# Fitting an antibody to a helical phasin surface

An arginine near the end of a helix puts a positive charge beside a stretch rich in alanine and leucine. It marks the site on our target, a phasin domain-containing protein from an unclassified Erythrobacter.

Target sequence: MSALPPDDMRRLRQSAFAARHPIDSMIERWQAIAANSANVAKLAGLKDATSLHHPDAFVAALDQASEWQRELAWQGVEDIEALVQSGMAALDVLHARGQDPQVPAIALWRELDAAQRSVMTMLEAL

Starting antibody Fv: VH: QVQLQQSGGGLVQPGGSMKIFCAASGFNFKHSAMDWVRQSPEKGLEWVAEIFPKFFGSETYYAESVKGRFTITRDDSKSRMSLQMNSLRAEDTGIYYCSGAIRFITYWGQGTTVTVSS VL: DIQLTQTPLSLPVSLGDQASISCRSSQSLEGYGEFVRLHWYLQKPGQSPKLLIYKASNRASGVPDRFSGSGSGTDFTLKISSVEAEDLGVYFCSQYYKDWTFGGGTKLEIK

This is the structural model for those sequences.
């Protein structure tokens, strides 16, 4: 047993994981995902949809997660970031091509919401 | 790790038909818009067609020079995109690339040669 | 339909030289916010194009910092601070908005 206080032991364990998959980076990326989802929700006319994905829940789930859950969360974060980038670019293109942007914004938000829920469900498993 | 592996192609007579394919791996294909771009000495790089993700309704777009003759389709379960080319003309000759963008990085397949000649 | 004009068409260099390639667009490529819709590709002999610079000035992953992009509006420049043998090939500018169009290419080759 380490002579360090419990908080210091947790920091040391998080530092070893952070060397492979930086936890602070993953939290910041999730916060950016949430902010971008809120922007998409506004385009979709869904004023309260952003309250469904609180960053604090992600932080809490990540703190409790096993190493393999954090690996899967990392992949999930990467997939959702790619979806945000591709989906927002697609909305701009569809709007430029004459489509009402609200309809595809609803579709993108639903896909983003489902992807975020999938990551949270995986992190909270077991 | 992103790979776009193309197949199909070859020689075809004017007025003929051909189908070419693009198999994707290393990313979540169902979330990406996919494109075909062709290259010829006469016109350089020329965009041909685009298909959007299924959750956007699989919207398709075509260059004016191929509209009505070419059909782009996708099969998300196989991570595969196809281009059906009908009523082929000599000016359709070129190297056909499939393409997709992930995180601002545009990835390209290795190219498939289509030759339309008598 | 947006036309992209590249100059020069051929750019002979010695290894170690600085190289500069120009792309001029028929319409402004300024997008909303920080979006500039101009991108640069390198096609090496026998290969497909590979993304080099996106949104005028951002290097794609794995692109050495000897490559830099600049410009705004209708005038854009790609610079290579010290040309290496692996940099030889054809450079294309590209824009993607309503359609996807490409410049005619600039061949970077040894004198």
């Amino acid at each position: 047993m380490s002579a360090l206080p419990p908080d210091d032991m947790r920091r040391l364990r998080q530092s070893a994981f952070a060397a492979r998959h930086p936890i602070d980076s993953m939290i910041e990326r999730w916060q950016a995902i949430a902010a971008n989802s809120a922007n998409v929700a506004k385009l979709a006319g869904l004023k309260d949809a952003t309250s469904l994905h609180h960053p604090d829940a992600f932080v809490a789930a990540l703190d409790q997660a096993s190493e393999w859950q954090r690996e899967l969360a990392w992949q999930g974060v990467e997939d959702i970031e790619a979806l945000v980038q591709s989906g927002m670019a697609a909305l701009d293109v569809l709007h430029a091509r004459g489509q009402d942007p609200q309809v595809p914004a609803i579709a993108l938000w639903r896909e983003l919401d489902a992807a975020q829920r999938s990551v949270m469900t995986m992190l909270e498993a077991l | 790790q992103v790979q776009l592996q193309q197949s199909g192609g070859g020689l075809v007579q004017p007025g003929g038909s051909m189908k070419i394919f693009c198999a994707a791996s290393g990313f979540n294909f169902k979330h990406s818009a996919m494109d075909w771009v062709r290259q010829s000495p006469e016109k350089g790089l020329e965009w041909v067609a685009e298909i959007f993700p299924k959750f956007f309704g699989s919207e398709t777009y075509y260059a004016e020079s191929v509209k009505g003759r070419f059909t782009i389709t996708r099969d998300d379960s196989k991570s595969r995109m196809s281009l059906q080319m009908n009523s082929l003309r000599a000016e359709d000759t070129g190297i056909y690339y499939c393409s997709g963008a992930i995180r601002f990085i545009t990835y390209w397949g290795q190219g498939t040669t289509v030759t339309v000649s008598s | 339909d947006i036309q992209l004009t590249q100059t020069p068409l051929s750019l002979p260099v010695s290894l170690g030289d600085q190289a500069s390639i120009s792309c001029r667009s028929s319409q402004s490529l300024e997008g909303y916010g920080e979006f500039v819709r101009l991108h640069w590709y390198l096609q090496k002999p026998g290969q497909s194009p590979k993304l080099l610079i996106y949104k005028a000035s951002n290097r794609a992953s794995g692109v050495p910092d000897r490559f830099s992009g600049s410009g705004s509006g209708t005038d854009f420049t790609l610079k290579i601070s010290s040309v290496e043998a692996e940099d030889l090939g054809v450079y294309f500018c590209s824009q993607y908005y309503k359609d996807w169009t490409f410049g005619g290419g600039t061949k970077l080759e040894i004198k």

Numbering is sequential along each chain, and residues without a heavy-chain or light-chain label belong to the target. All structures and outcomes here come from a model and await experimental testing. Each step mutates the template, the best design so far.

## Step 1: Light-chain G31F

Light-chain G31, in CDR-L1, has no steady contact with the target. What happens to binding with a phenylalanine here?

Prediction: It likely falls sharply. The model cannot place the variant reliably, and the contacts do not explain why.

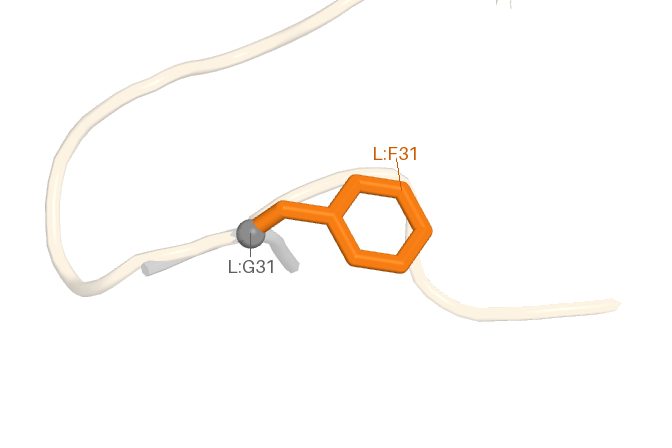
Light-chain G31F, with the old residue gray and the new one orange; target residues, blue in close-ups, are too distant to appear. Only one of the repeated predictions is pictured each time, with dashes for its possible hydrogen bonds; some don't hold up in repeat predictions, and the text doesn't count them.

## Step 2: Heavy-chain H31F + light-chain Y97K

Heavy-chain H31 rests against L83 and E111 and hydrogen-bonds to the latter. Light-chain Y97 lies against A96. Is this variant a better or worse candidate to order than the template?

Prediction: Far worse, with no dependable pose. Phenylalanine cannot keep the histidine's hydrogen bond, a possible cause, though the mutations are tested together.

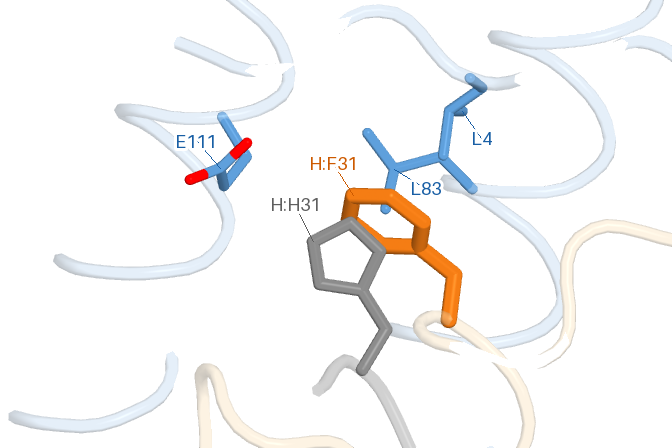
Heavy-chain H31F with L4, L83 and E111.

## Step 3: Heavy-chain E50R + F52R + A101I + F104M

Heavy-chain E50 forms a salt bridge with R97, and heavy-chain F52 covers A90, V93 and L94. Heavy-chain A101 grazes S86, while heavy-chain F104 leans on Q85. Weaker or stronger?

Prediction: Much weaker, and the pose is uncertain. One new arginine would face R97's like charge and the other a nonpolar patch, so either could contribute.

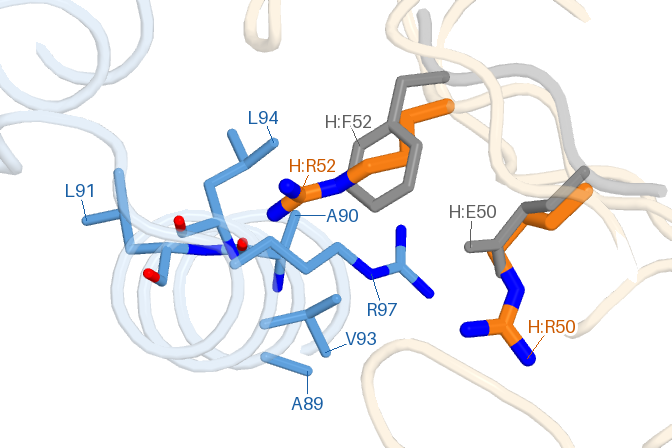
Heavy-chain F52R + E50R, overlaid on the earlier pose, near A90, V93, L94 and R97.

## Step 4: Heavy-chain F56Y + F104G

Heavy-chain F56 nestles among G87, A90, L91, L94, P104 and L108, and heavy-chain F104 meets Q85. Where does binding go?

Prediction: Likely far down. No convincing complex emerges. A hydroxyl may suit that greasy hollow poorly, or losing the ring against Q85 may be the problem.

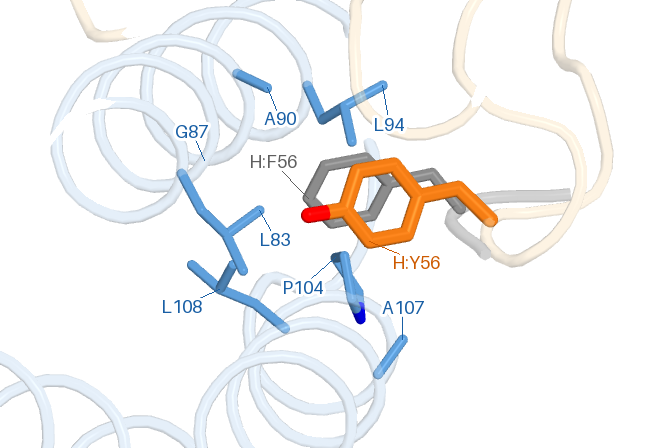
Heavy-chain F56Y, overlaid on the earlier pose, among G87, A90, L94, P104 and L108.

## Step 5: Light-chain K98L

Light-chain K98 touches A96, and its backbone hydrogen-bonds to R97. Would a leucine version bind better or worse?

Prediction: Far worse, with no trustworthy placement. Leucine keeps the same backbone groups, so the lysine side chain probably matters, perhaps by supporting the loop's shape.

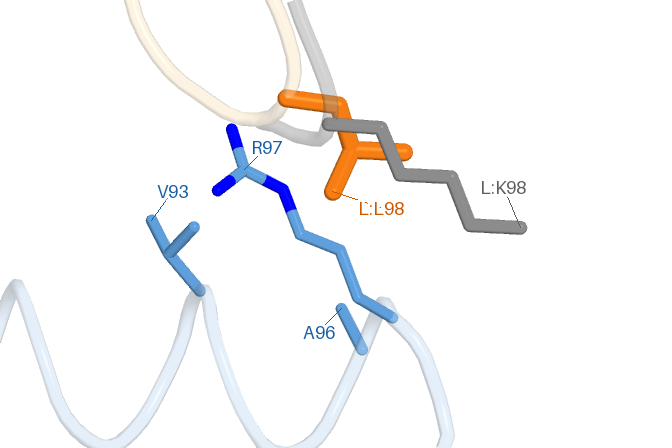
Light-chain K98L beside V93, A96 and R97.

## Step 6: Heavy-chain K30R + F55L + light-chain Y96K + Y97L

Heavy-chain K30 just reaches E111, and heavy-chain F55 spans L83, A107, L108 and E111. Light-chain Y96 and Y97 contact V93 and A96, respectively. Stronger or weaker?

Prediction: Weaker. Heavy-chain R30 finds no steady partner, and heavy-chain L55 misses L83. Light-chain K96 only skims V93, while light-chain L97 meets D92. Elsewhere, light-chain D99 gains a salt bridge with R97, but heavy-chain H31 loses E111. Thinner nonpolar packing and that lost hydrogen bond may outweigh the gains.

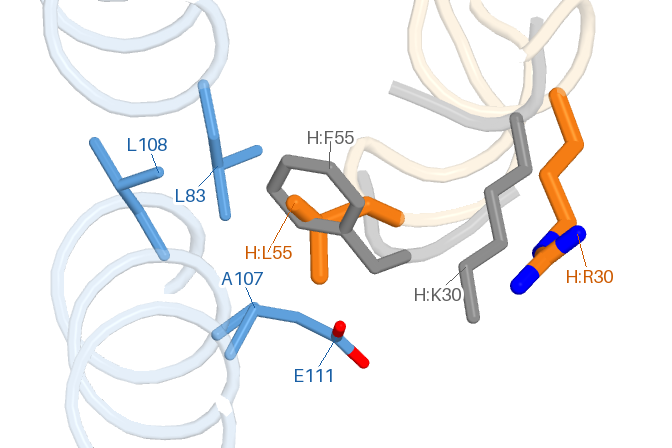
Heavy-chain F55L + K30R with L83, A107, L108 and E111.

## Step 7: Heavy-chain F52T + I102M + R103I + light-chain Y97R

Heavy-chain F52 covers A90, V93 and L94, and heavy-chain I102 brushes A82 and Q85. Heavy-chain R103, though near the positive R29, forms a salt bridge with E81 and hydrogen-bonds to E78's backbone. Light-chain Y97 touches A96. How does binding respond?

Prediction: It likely drops steeply, and the model settles on no reliable arrangement. Removing the charge that pairs with E81 and shrinking the aromatic cover are both plausible causes.

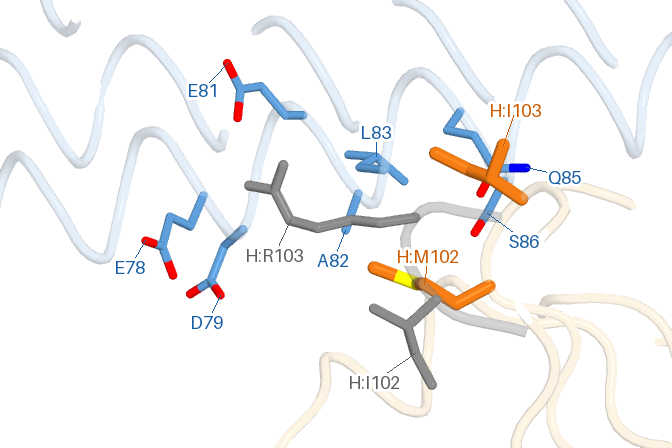
Heavy-chain R103I + I102M, overlaid on the earlier pose, near E78, E81, A82 and Q85.

## Step 8: Heavy-chain K30R + light-chain D99Y

Heavy-chain K30 grazes E111, and light-chain D99 has no lasting target contact. Should this variant bind better or worse than the template?

Prediction: Better, and it becomes the template. Heavy-chain R30 forms a salt bridge with E111, and light-chain Y99 and K98 press against R97, although heavy-chain F52 and F56 lose a little packing. Aromatic rings pair well with arginine, so either mutation may help. The same K30R made no bridge in step 6, suggesting that context matters.

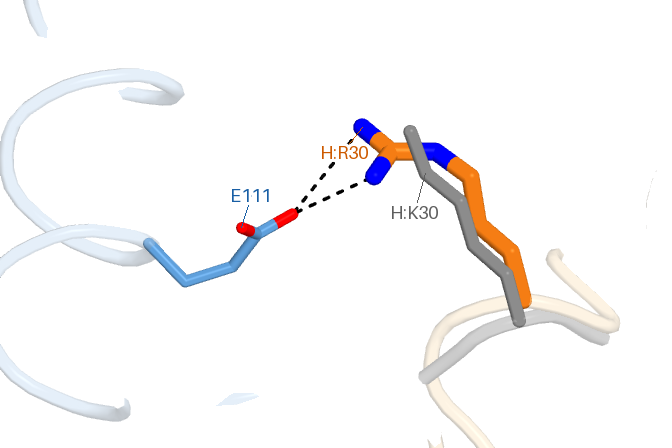
Heavy-chain K30R with E111.

## Step 9: Heavy-chain F55Y + F56I

Heavy-chain F55 lies across L83, A107, L108 and E111. Heavy-chain F56 now contacts A90, L91, P104 and L108. Weaker or stronger?

Prediction: Neither, so the template stays. Heavy-chain Y55 keeps the same partners, while heavy-chain I56 only brushes A90, P104 and A107, and heavy-chain R103 loses a salt bridge with E78. New contacts with S86, D92 and V93 may compensate.

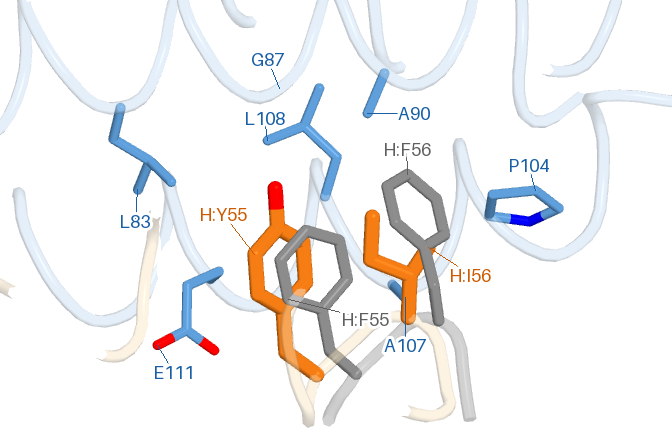
Heavy-chain F55Y + F56I, with the old binder overlaid on the new pose, near L83, A90, P104, A107 and L108.

## Step 10: Heavy-chain F55Y + light-chain Y32F

Heavy-chain F55 still spans L83, A107, L108 and E111, and light-chain Y32 rests on D92. What happens to binding?

Prediction: It likely stays put, and neither mutation is kept. Heavy-chain Y55 again preserves its contacts. Light-chain F32 adds packing with H95 and a backbone hydrogen bond to D92. Both mutations retain a ring, which may explain the tolerance.

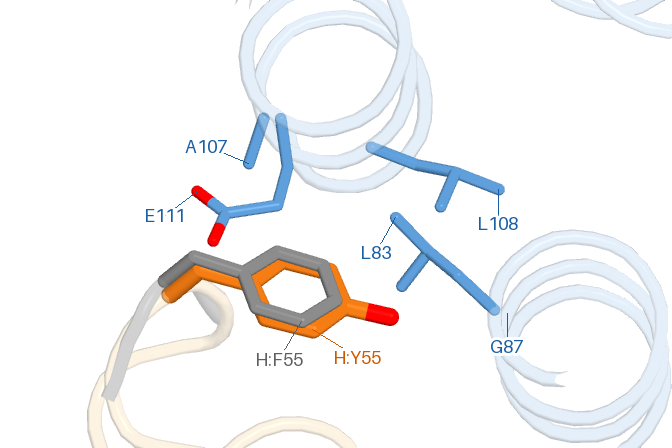
Heavy-chain F55Y among L83, G87, A107, L108 and E111.

## Step 11: Light-chain Y97K

Light-chain Y97 sits against A96. Does lysine here make a better or worse binder?

Prediction: Better, giving a new template. Light-chain K97 makes only glancing contact with V93 and A96, which does not explain the gain. A longer-range attraction to D92 is one possibility.

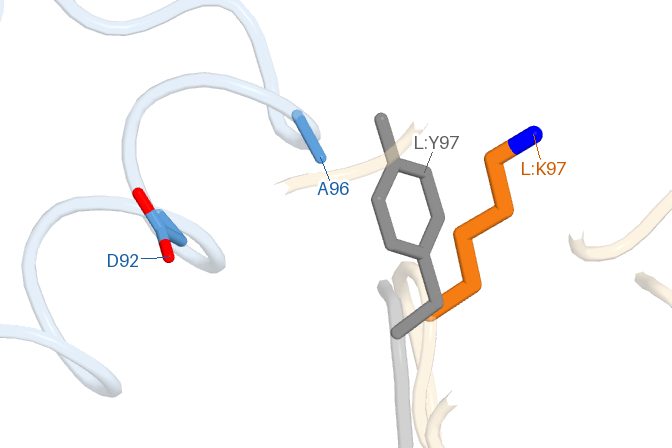
Light-chain Y97K near D92 and A96.

## Step 12: Heavy-chain I102G + light-chain Y99F

Heavy-chain I102 skims A82, and light-chain Y99 lies against R97. Stronger or weaker?

Prediction: Weaker. Light-chain F99 keeps its contact and heavy-chain G102 grazes S86, but heavy-chain R103 loses its hydrogen bond and salt bridge with E78. Glycine may loosen CDR-H3, though the missing tyrosine hydroxyl could also count.

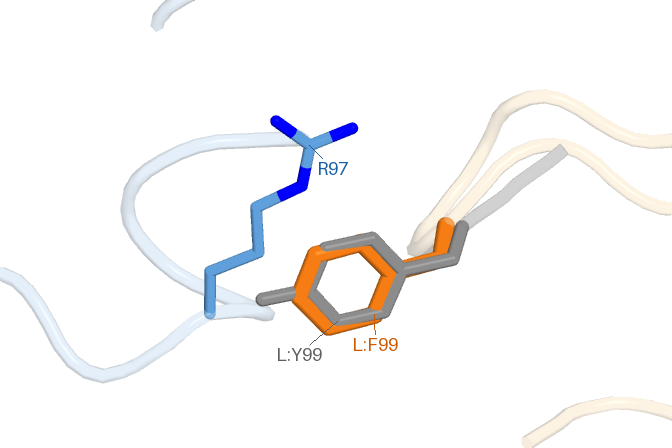
Light-chain Y99F beside R97.

## Step 13: Heavy-chain H31F

Heavy-chain H31 contacts L83 and hydrogen-bonds to E111. Where does binding go with this mutation alone?

Prediction: Likely far down. Heavy-chain F31 retains L83 but loses E111, suggesting that this position needs a polar ring. With light-chain Y97K helpful on its own, H31F is the likelier culprit in step 2.

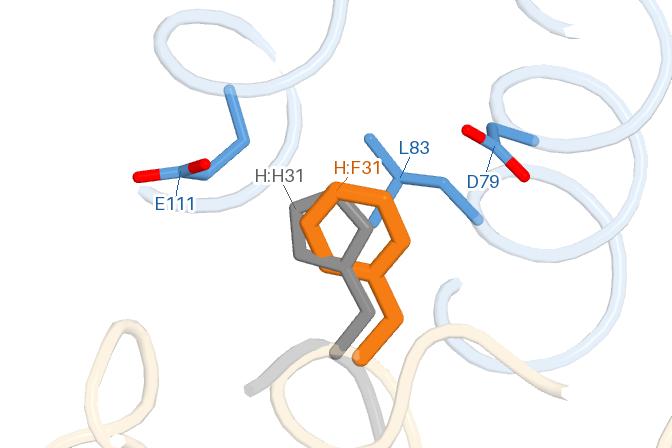
Heavy-chain H31F with D79, L83 and E111.

## Step 14: Heavy-chain S32H + A33P + light-chain G31F + W100P

None of these positions steadily touches the target. Is the variant a better or worse order than the template?

Prediction: Better, and all four mutations are kept. Heavy-chain H32 meets A82 and hydrogen-bonds to S86, heavy-chain P33 grazes S86, and light-chain P100 stays clear of the target. Light-chain F31 settles against D92 and A96. Heavy-chain A101 gains a backbone hydrogen bond to S86, and light-chain Y32 hydrogen-bonds to H95.

The broader interface probably helps, but no single mutation can be credited. Light-chain G31F fared badly alone in step 1, so its effect apparently depends on the surrounding sequence.

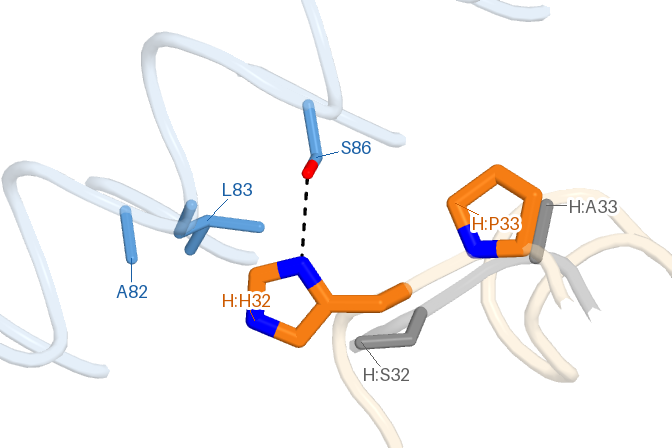
Heavy-chain S32H + A33P near A82, L83 and S86.

## What this target wants

The best design comes from step 14 and is predicted to bind far better than the start. It carries heavy-chain K30R + S32H + A33P and light-chain G31F + Y97K + D99Y + W100P.

Final sequence: VH: QVQLQQSGGGLVQPGGSMKIFCAASGFNFRHHPMDWVRQSPEKGLEWVAEIFPKFFGSETYYAESVKGRFTITRDDSKSRMSLQMNSLRAEDTGIYYCSGAIRFITYWGQGTTVTVSS VL: DIQLTQTPLSLPVSLGDQASISCRSSQSLEFYGEFVRLHWYLQKPGQSPKLLIYKASNRASGVPDRFSGSGSGTDFTLKISSVEAEDLGVYFCSQYKKYPTFGGGTKLEIK

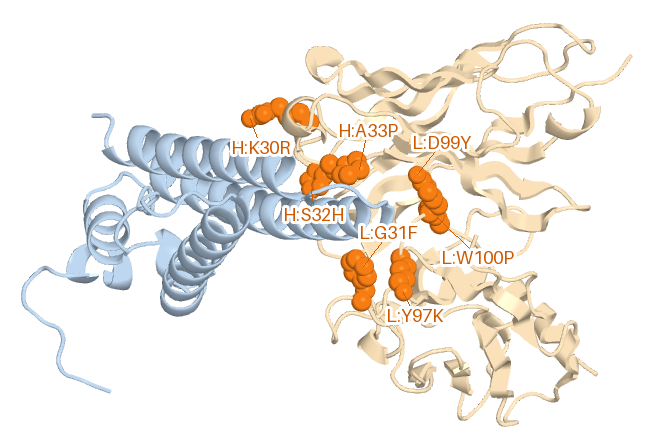
The final complex, with the target pale blue, the binder pale orange and the mutated side chains as orange spheres.

The predictions favor a nonpolar center, with heavy-chain F52, F55 and F56 covering L83, A90, L91, L94 and L108. Heavy-chain position 55 accepts tyrosine, and isoleucine at 56 is tolerated alongside it.

Around that center, they favor polar and charged partners: heavy-chain R30 and H31 at E111, heavy-chain H32 at S86, and heavy-chain R103 at E78 and E81. R97 suits the acid of heavy-chain E50 and the ring of light-chain Y99, with lysines at light-chain positions 97 and 98.

The clearest mutations to avoid are heavy-chain H31F and light-chain K98L, along with light-chain G31F on its own in the starting design. Combinations that put positive charge opposite R97, strip the central rings or disturb heavy-chain R103 are also risky, although their individual effects remain untested.